Researcher: Let me set out the two chains. The target is a CbbQ/NirQ/NorQ C-terminal domain-containing protein from Thermodesulfobacteriota, possibly one domain of a longer chain.

Target sequence: MLEPLSPEQLQDYLYFALETAGNRQLMTDELILTLSAHAANNLRVLNQMAAELLATAAQENLPRLDEALFFKLFSPPMTKSQHRRRK

Starting binder, a nanobody: QVQLVESGGGPVEAGGSLRLSCAASGRTDSIRRLAWFRQAPGKEREFLSVLFSSINRASIADSVKGRFTMSRDPAKITVYLQMNGLKPEDTAVYYCAAQTRRRGGYVDDPSIYDDWGQGTQVTVSS

The predicted pose of the binder on its target:
Amino acid sequence: MLEPLSPEQLQDYLYFALETAGNRQLMTDELILTLSAHAANNLRVLNQMAAELLATAAQENLPRLDEALFFKLFSPPMTKSQHRRRK
Amino acid sequence: QVQLVESGGGPVEAGGSLRLSCAASGRTDSIRRLAWFRQAPGKEREFLSVLFSSINRASIADSVKGRFTMSRDPAKITVYLQMNGLKPEDTAVYYCAAQTRRRGGYVDDPSIYDDWGQGTQVTVSS
């Protein structure tokens, strides 16, 4: 799986990886959908985001990863930077 | 809709092997996941394995890992469950199930599967 993947394939990759690792419920379904939609059809991007979520969960002792954690990590309120880029 | 027909069940001695087949027909291009479940008398359906169609990968439940494997015909319309080292506790009706709707859900939740076969009986004698 080194080629670009569709959002559906990225979802199935996550479900497959979680099931294979024996931790099927580590991520909520909503998180899996959100991660897959934000990975730019790129497995490397998906893996980078997943790794960051896992590292944060370990530091905060979270038993489960959800969408709230995703938006906390990947939707920073950097209005000034976003404003400059929109120009 | 997808129609699923299981075959290959029957009596087998403990320690023996069986290969179950699930033949899919109908709108088979809509299949997202194909799974094997089993149900022993008086018990709930137990998840055994799933094939993720879009990535051509299969996962096996921990309870049977090392004994059961799932595979696909290269034509992608038939899947198999190879069962080795069979035990009396493997006695059950074995079901093939397909998810065709685009929605989330954990692979072991029977409610995500839209189409089910009639089942094939496996009976393992001691």

Researcher: Residues are numbered sequentially along each chain. Where does the nanobody sit?

Modeller: On a helical surface of the target. From CDR2, F52 lies against target D12, Y15 and F16, and I55 against target Q9, D12 and F16. S54 hydrogen-bonds to target D12 and, through its own backbone, to target Q9. R57 covers target F16, while S59 reaches target E19 and T20. From CDR3, G105 makes a backbone hydrogen bond to target Y15, Y106 sits by target R24 and Q25, V107 lies on target E19, and D108 forms a salt bridge with target R24. All these structures, and every binding effect we discuss, are computed rather than measured, so whether any design really binds is unknown.

Researcher: The starting design is the incumbent, then. The first mutant has two changes, A58P in CDR2 and R102I in CDR3. A58 only grazes target F16, and R102 has no lasting contact with the target. What happens?

Modeller: Predicted binding is greatly reduced, and the incumbent stays. The model no longer settles on a way for this mutant to bind, so there are no new contacts to read. Proline stiffens a backbone, which may disturb CDR2, but the pair can't tell us which change matters.

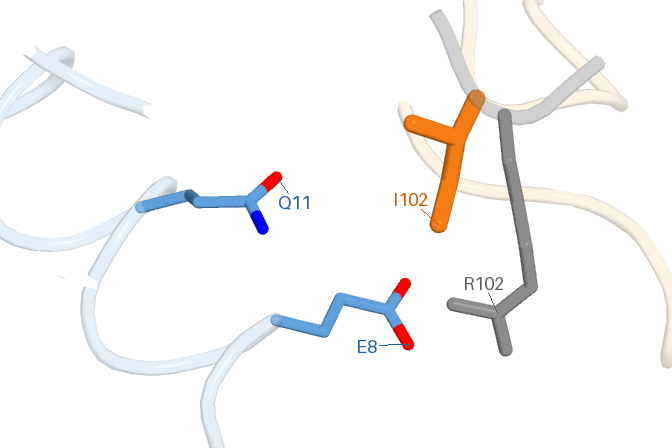
Close-up of R102I laid onto the earlier design's pose, with the old side chain in gray, the new one in orange, and target E8 and Q11 in blue. In every panel, a dashed line is a polar contact in that particular model; the text counts only contacts that most of the models share.

Researcher: Next, R32Q in CDR1 with F52L in CDR2. R32 makes slight contact with target E8, and F52 lies against target D12, Y15 and F16.

Modeller: The mutant ranks far lower in the prediction and is dropped. Its binding pose is unresolved. Leucine is greasy but has no aromatic ring, so it may be a poorer partner for target Y15 and F16. Glutamine also gives up the positive charge near target E8, and the two effects can't be separated.

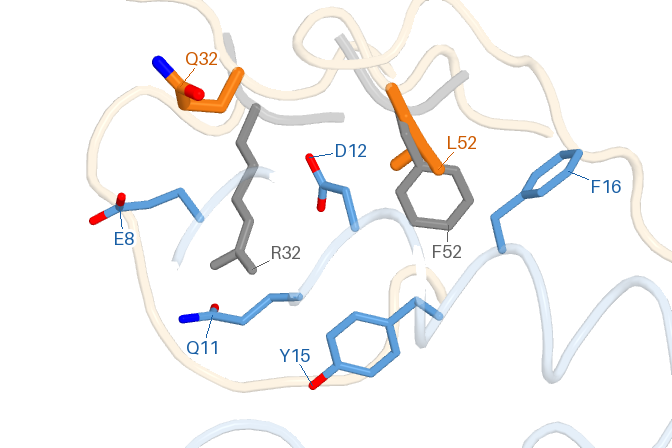
Close-up of F52L and R32Q, with target E8, Q11, D12, Y15 and F16.

Researcher: The next mutant combines I55Y in CDR2 with R102K in CDR3. I55 rests on target Q9, D12 and F16, while R102 still has no steady partner.

Modeller: It comes out far behind in the prediction, so the incumbent holds. Again, no dependable pose emerges. R102K keeps the positive charge, whereas I55Y puts a much bulkier side chain where isoleucine was in contact. Size is a plausible problem, though not an isolated one.

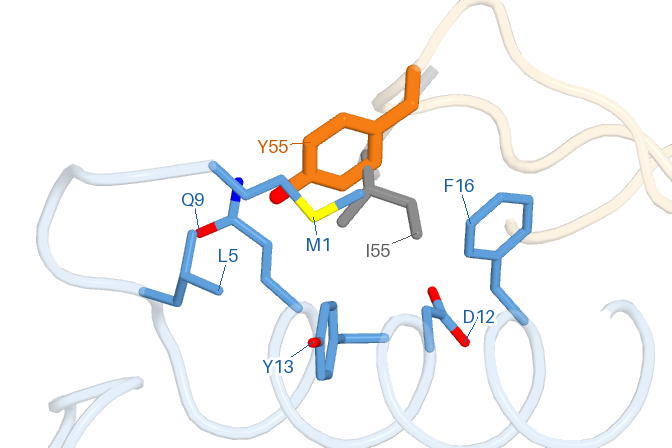
Close-up of I55Y laid onto the earlier design's pose, with target M1, L5, Q9, D12, Y13 and F16.

Researcher: Now R32K with F52V. The old residues are the same arginine near target E8 and the same phenylalanine against target D12, Y15 and F16.

Modeller: This is predicted to be strongly harmful, and neither change is kept. The model gives no trustworthy placement. Lysine preserves the charge at position 32, but valine is much smaller than phenylalanine and probably covers less of the target's aromatic surface. That remains an inference from a paired mutant.

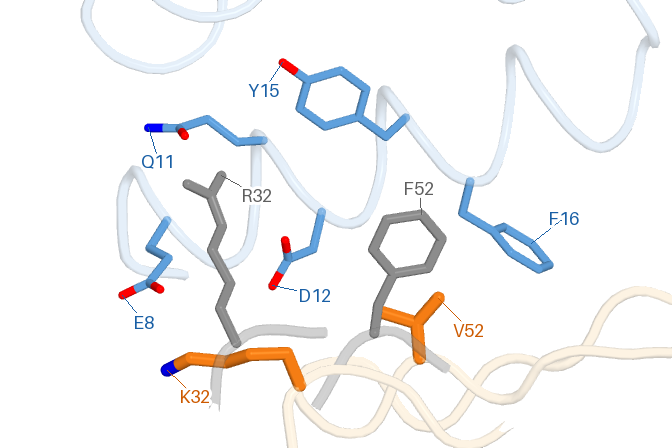
Close-up of F52V and R32K, with target E8, Q11, D12, Y15 and F16.

Researcher: What about R33G in CDR1 together with F52I? R33 lightly touches target D12 and Y15, and F52 has the contacts we've just described.

Modeller: The modelled interface deteriorates badly, and the incumbent remains. The mutant has no reliably predicted pose. Glycine removes the whole arginine side chain, and isoleucine lacks phenylalanine's ring. Either loss could hurt, and the result doesn't divide the blame.

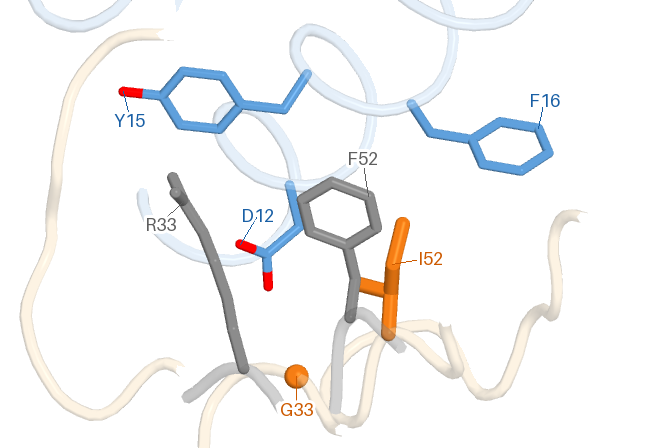
Close-up of F52I and R33G, with target D12, Y15 and F16.

Researcher: The next pair is in CDR3: Y106V and V107M. Y106 lies against target R24 and Q25 and hydrogen-bonds to the backbone of target M27. V107 lies on target E19.

Modeller: Predicted binding is improved, and this mutant becomes the incumbent, carrying both changes. The pose shifts. V106 keeps contact with target R24 but loses Q25 and M27, while M107 stays against target E19 and adds a hydrogen bond to it from its own backbone. R33 gains a salt bridge with target E19. In exchange, F52 leaves target D12, G105 loses its backbone bond to target Y15, and D108 no longer lies against target R24. The new charge pairing may help, but credit belongs to the pair.

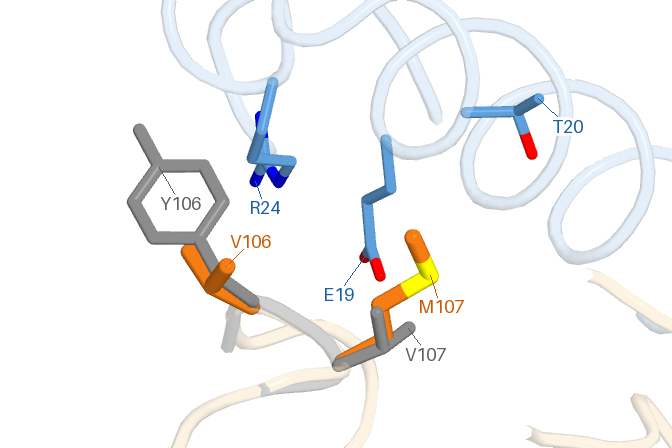
Close-up of Y106V and V107M, the old binder laid onto the new pose, with target E19, T20 and R24.

Researcher: On that incumbent, the mutant is S59G in CDR2 plus G104L in CDR3. S59 now makes only light contact with target F16 and T20, and G104 has no steady contact.

Modeller: It ranks lower, by a plain margin but not a collapse, so both changes are left out. G59 still brushes the same two residues, and L104 gains contact with target D29. That extra contact evidently isn't enough. A greasy side chain beside an acid is a weak match, which may be part of the reason.

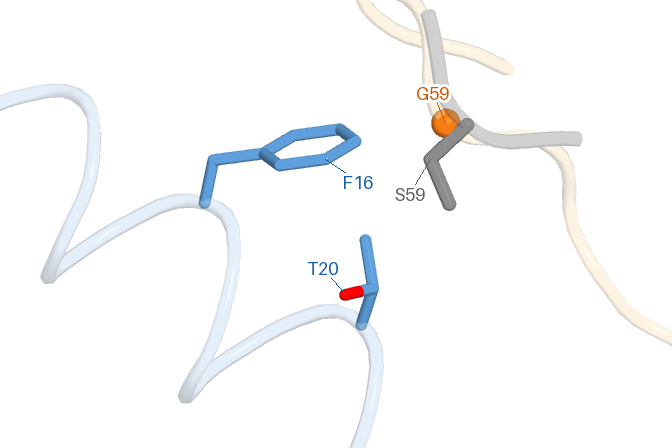
Close-up of S59G, with target F16 and T20.

Researcher: Then F52W with I55K, both in CDR2. In this incumbent F52 rests on target Y15 and F16, and I55 on target Q9, D12, Y13 and F16.

Modeller: Predicted binding is severely reduced, and the incumbent is unchanged. No convincing pose is found. Tryptophan is aromatic but larger than phenylalanine, and lysine brings a charge to a spot partly lined by target Y13 and F16. Both are possible causes, and they arrive together.

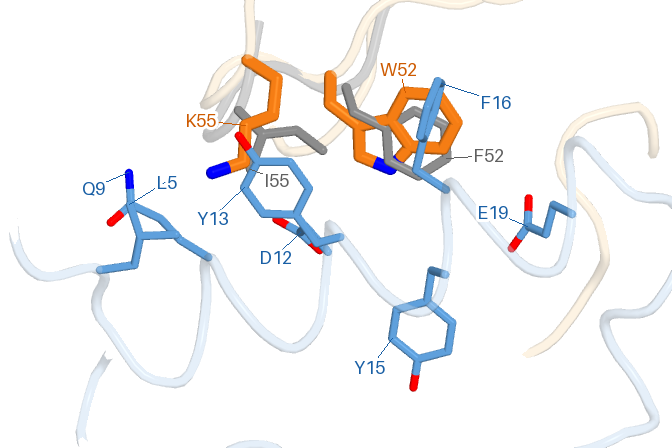
Close-up of F52W and I55K laid onto the earlier design's pose, with target L5, Q9, D12, Y13, Y15, F16 and E19.

Researcher: Here is a single change, A58V in CDR2. A58 has only a light touch on target F16.

Modeller: The mutant comes out ahead in the prediction, so V58 is carried forward. V58 itself still only skims target F16. The visible gain is elsewhere: R103 in CDR3 now lies against target E8 and forms a salt bridge with target D12. Opposite charges fit well there, but the contacts don't show how a change at position 58 brings this about.

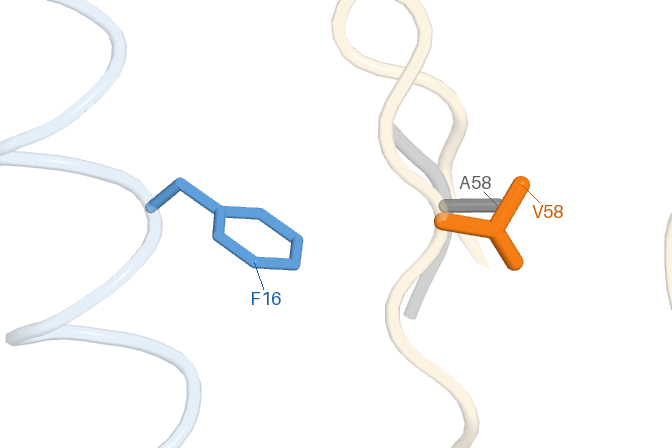
Close-up of A58V, with target F16.

Researcher: Next, S54L in CDR2 and G105L in CDR3. S54 hydrogen-bonds to target D12 and, by its backbone, to target Q9. G105 just meets target E19.

Modeller: The modelled interface improves, and the mutant takes over as the incumbent. L54 keeps the backbone bond to target Q9 and lies against target E8 and Q9. L105 settles against target Y15, D29 and I32. The pose shifts too: R32 now lies on target E8, hydrogen-bonds to target Q11 and forms a salt bridge with target D12. Lost are R33's salt bridge with target E19, S59's hydrogen bond to target T20 and R103's contact with target E8. L105's greasy contact with target Y15 and I32 is a likely contributor, though the two leucines come as a pair.

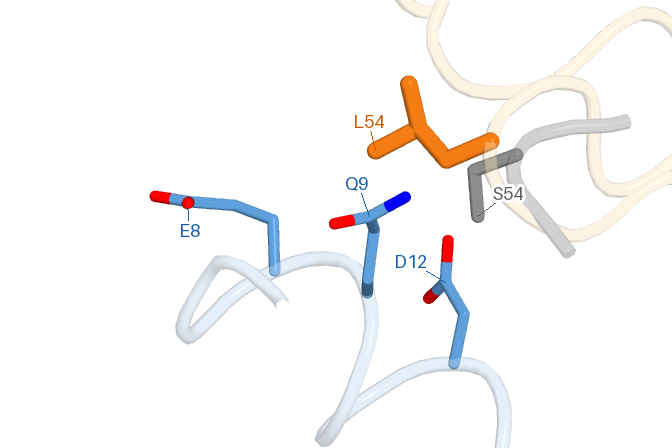
Close-up of S54L, with target E8, Q9 and D12.

Researcher: From there, F52Y and L105Q. F52 is back against target D12, Y15 and F16, and L105 lies on target Y15, D29 and I32.

Modeller: This ranks far lower, and the incumbent stands. Y52 keeps all three of F52's contacts. Q105 keeps only a backbone hydrogen bond to target Y15. I55 leaves target F16, and M107 trades its contacts with target Y15 for one with target R24. Polar glutamine seems a poor substitute for leucine's greasy surface, but the tyrosine isn't cleared, since it wasn't tried alone.

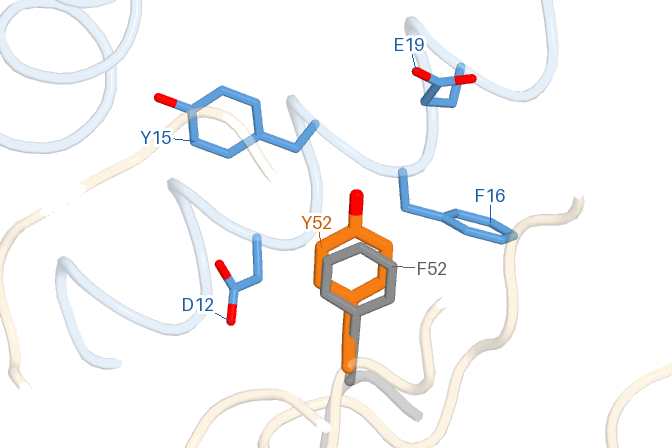
Close-up of F52Y, with target D12, Y15, F16 and E19.

Researcher: Two CDR2 changes follow, I55H and R57L. I55 touches target Q9, D12, Y13 and F16, and R57 lies over target F16.

Modeller: They are predicted to be very harmful together, and neither is adopted. The mutant's pose can't be relied on. Histidine is more polar than isoleucine, which may suit target Y13 and F16 less well. What R57L contributes stays unknown.

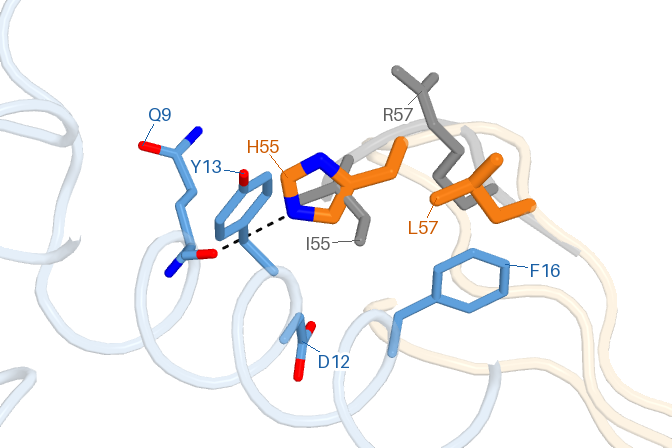
Close-up of I55H and R57L, with target Q9, D12, Y13 and F16.

Researcher: Now R33H in CDR1 with V58N in CDR2. R33 holds a salt bridge with target D12, and V58 barely meets target F16.

Modeller: Predicted binding drops sharply, so the incumbent keeps both old residues. H33 still lies by target D12 and hydrogen-bonds to it, but the salt bridge is gone. N58 makes the same faint contact as before. I55 also loses target F16, L105 loses target I32, and M107 loses its backbone bond to target Y15. Histidine carries a positive charge less dependably than arginine, a plausible but unisolated weakness.

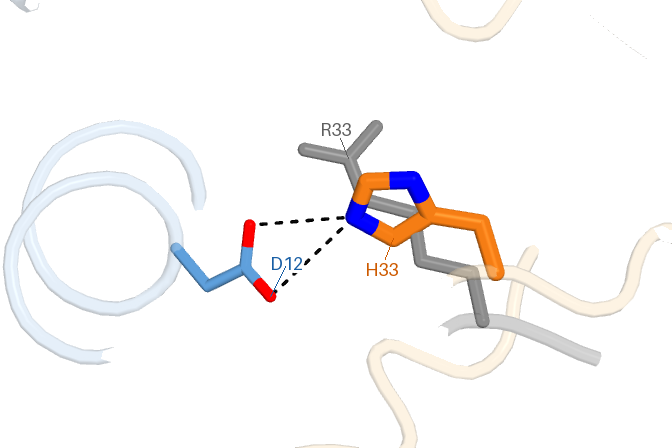
Close-up of R33H, with target D12.

Researcher: I55S comes next, by itself. I55 still lies against target Q9, D12, Y13 and F16.

Modeller: The mutant falls far behind in the prediction and is set aside. The model can't place it with confidence. Here the effect does belong to position 55: serine is small and polar, so it probably can't replace isoleucine's greasy contact.

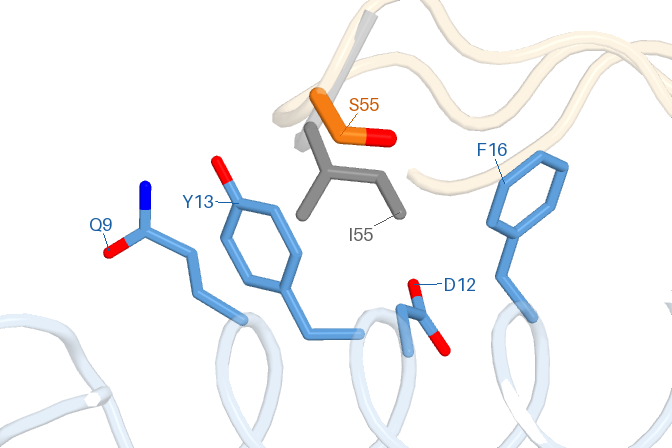
Close-up of I55S laid onto the earlier design's pose, with target Q9, D12, Y13 and F16.

Researcher: What of F52G with V106T? F52 covers target D12, Y15 and F16, and V106 has slight contacts with target Y15, R24 and D29.

Modeller: The modelled interface deteriorates severely, and the incumbent is retained. No firm pose is predicted. Glycine removes the entire aromatic side chain, a likely cause given how much F52 touches, although V106T is present as well.

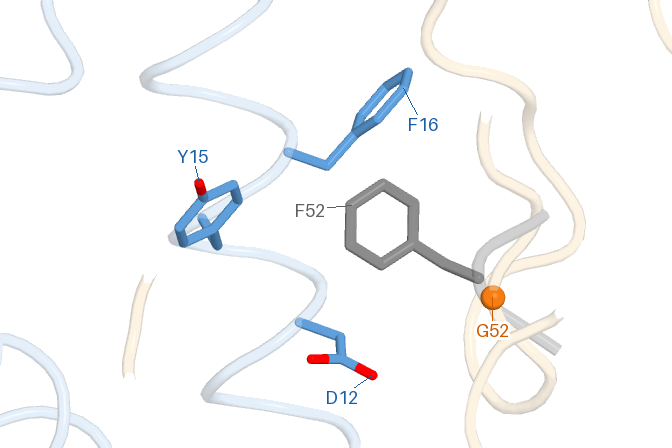
Close-up of F52G laid onto the earlier design's pose, with target D12, Y15 and F16.

Researcher: Next is R32F alone. R32 lies on target E8, hydrogen-bonds to target Q11 and pairs with target D12.

Modeller: It is predicted to be highly damaging, so R32 stays. F32 merely grazes target D12. R102 moves in, lying against target E8, hydrogen-bonding to its backbone and forming a salt bridge with target D12, yet this doesn't rescue the ranking. Phenylalanine has no charge to offer the acids, which probably matters.

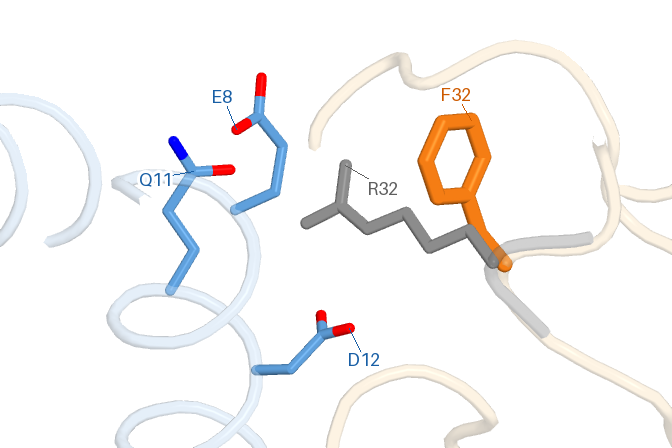
Close-up of R32F, with target E8, Q11 and D12.

Researcher: And L105K, also alone? L105 touches target Y15, D29 and I32.

Modeller: Predicted binding is much reduced, and the leucine is kept. K105 has only faint contact with target Y15 and D29, and none with I32. D108 gains a salt bridge with target R24, but I55 loses target F16 and M107 its backbone bond to target Y15. Lysine's charged end is a poor match for greasy I32, even with an acid nearby.

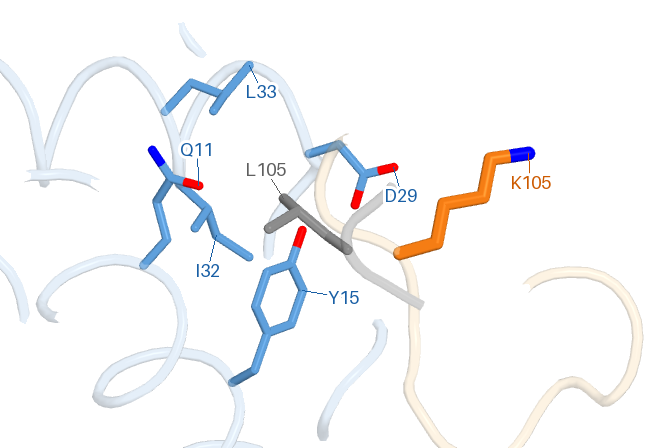
Close-up of L105K, with target Q11, Y15, D29, I32 and L33.

Researcher: Then F52Q with I55Y. F52 rests on target D12, Y15 and F16, and I55 on target Q9, D12, Y13 and F16.

Modeller: The mutant ranks far lower, and the incumbent is unchanged. Its pose is not defined. Glutamine swaps an aromatic surface for a polar one, and tyrosine is bulkier than isoleucine. Either could be at fault.

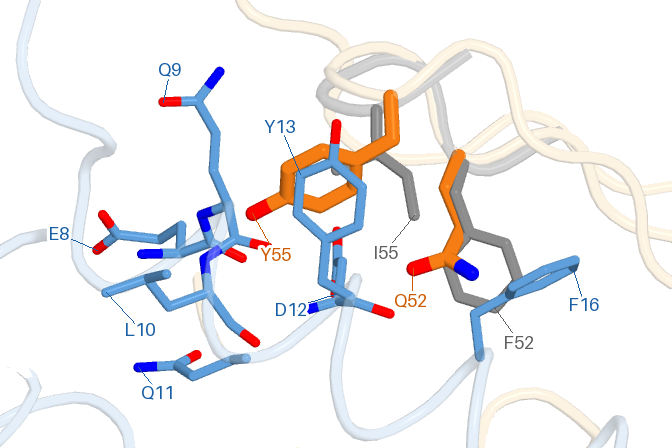
Close-up of I55Y and F52Q laid onto the earlier design's pose, with target E8, Q9, L10, Q11, D12, Y13 and F16.

Researcher: Which design is best overall?

Modeller: The mutant that added S54L and G105L, which also carries Y106V, V107M and A58V. It is predicted to be far better than the start, with a confidently modelled interface.

Final design: QVQLVESGGGPVEAGGSLRLSCAASGRTDSIRRLAWFRQAPGKEREFLSVLFSLINRVSIADSVKGRFTMSRDPAKITVYLQMNGLKPEDTAVYYCAAQTRRRGLVMDDPSIYDDWGQGTQVTVSS

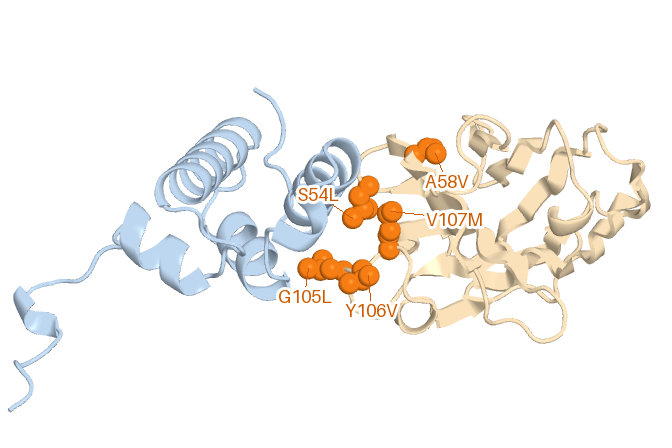
The whole final complex, with the target in pale blue, the binder in pale orange, and the side chains that differ from the start as orange spheres.

Researcher: What does this target want from a binder?

Modeller: The predictions favor a greasy core flanked by positive charge. Position 55 wants a medium-sized greasy residue against target Y13 and F16: serine alone fails there, and mutants with tyrosine, lysine or histidine fail too. Position 105 wants leucine against target Y15 and I32, not lysine and probably not glutamine. Phenylalanine is the safest choice at 52. Every replacement ranks far lower, but always beside another change, and tyrosine even keeps the contacts.

In CDR1, arginine at 32 suits target E8 and D12, and phenylalanine there is costly. Arginine at 33 also looks useful beside D12, with less certainty. Valine at 58 is favored over alanine, for reasons the contacts don't reveal; proline and asparagine appear only in losing pairs. L54, V106 and M107 belong to winning pairs, so their separate worth is open. The main things to avoid are polar or charged residues in the greasy core and the loss of positive charge facing the target's acids.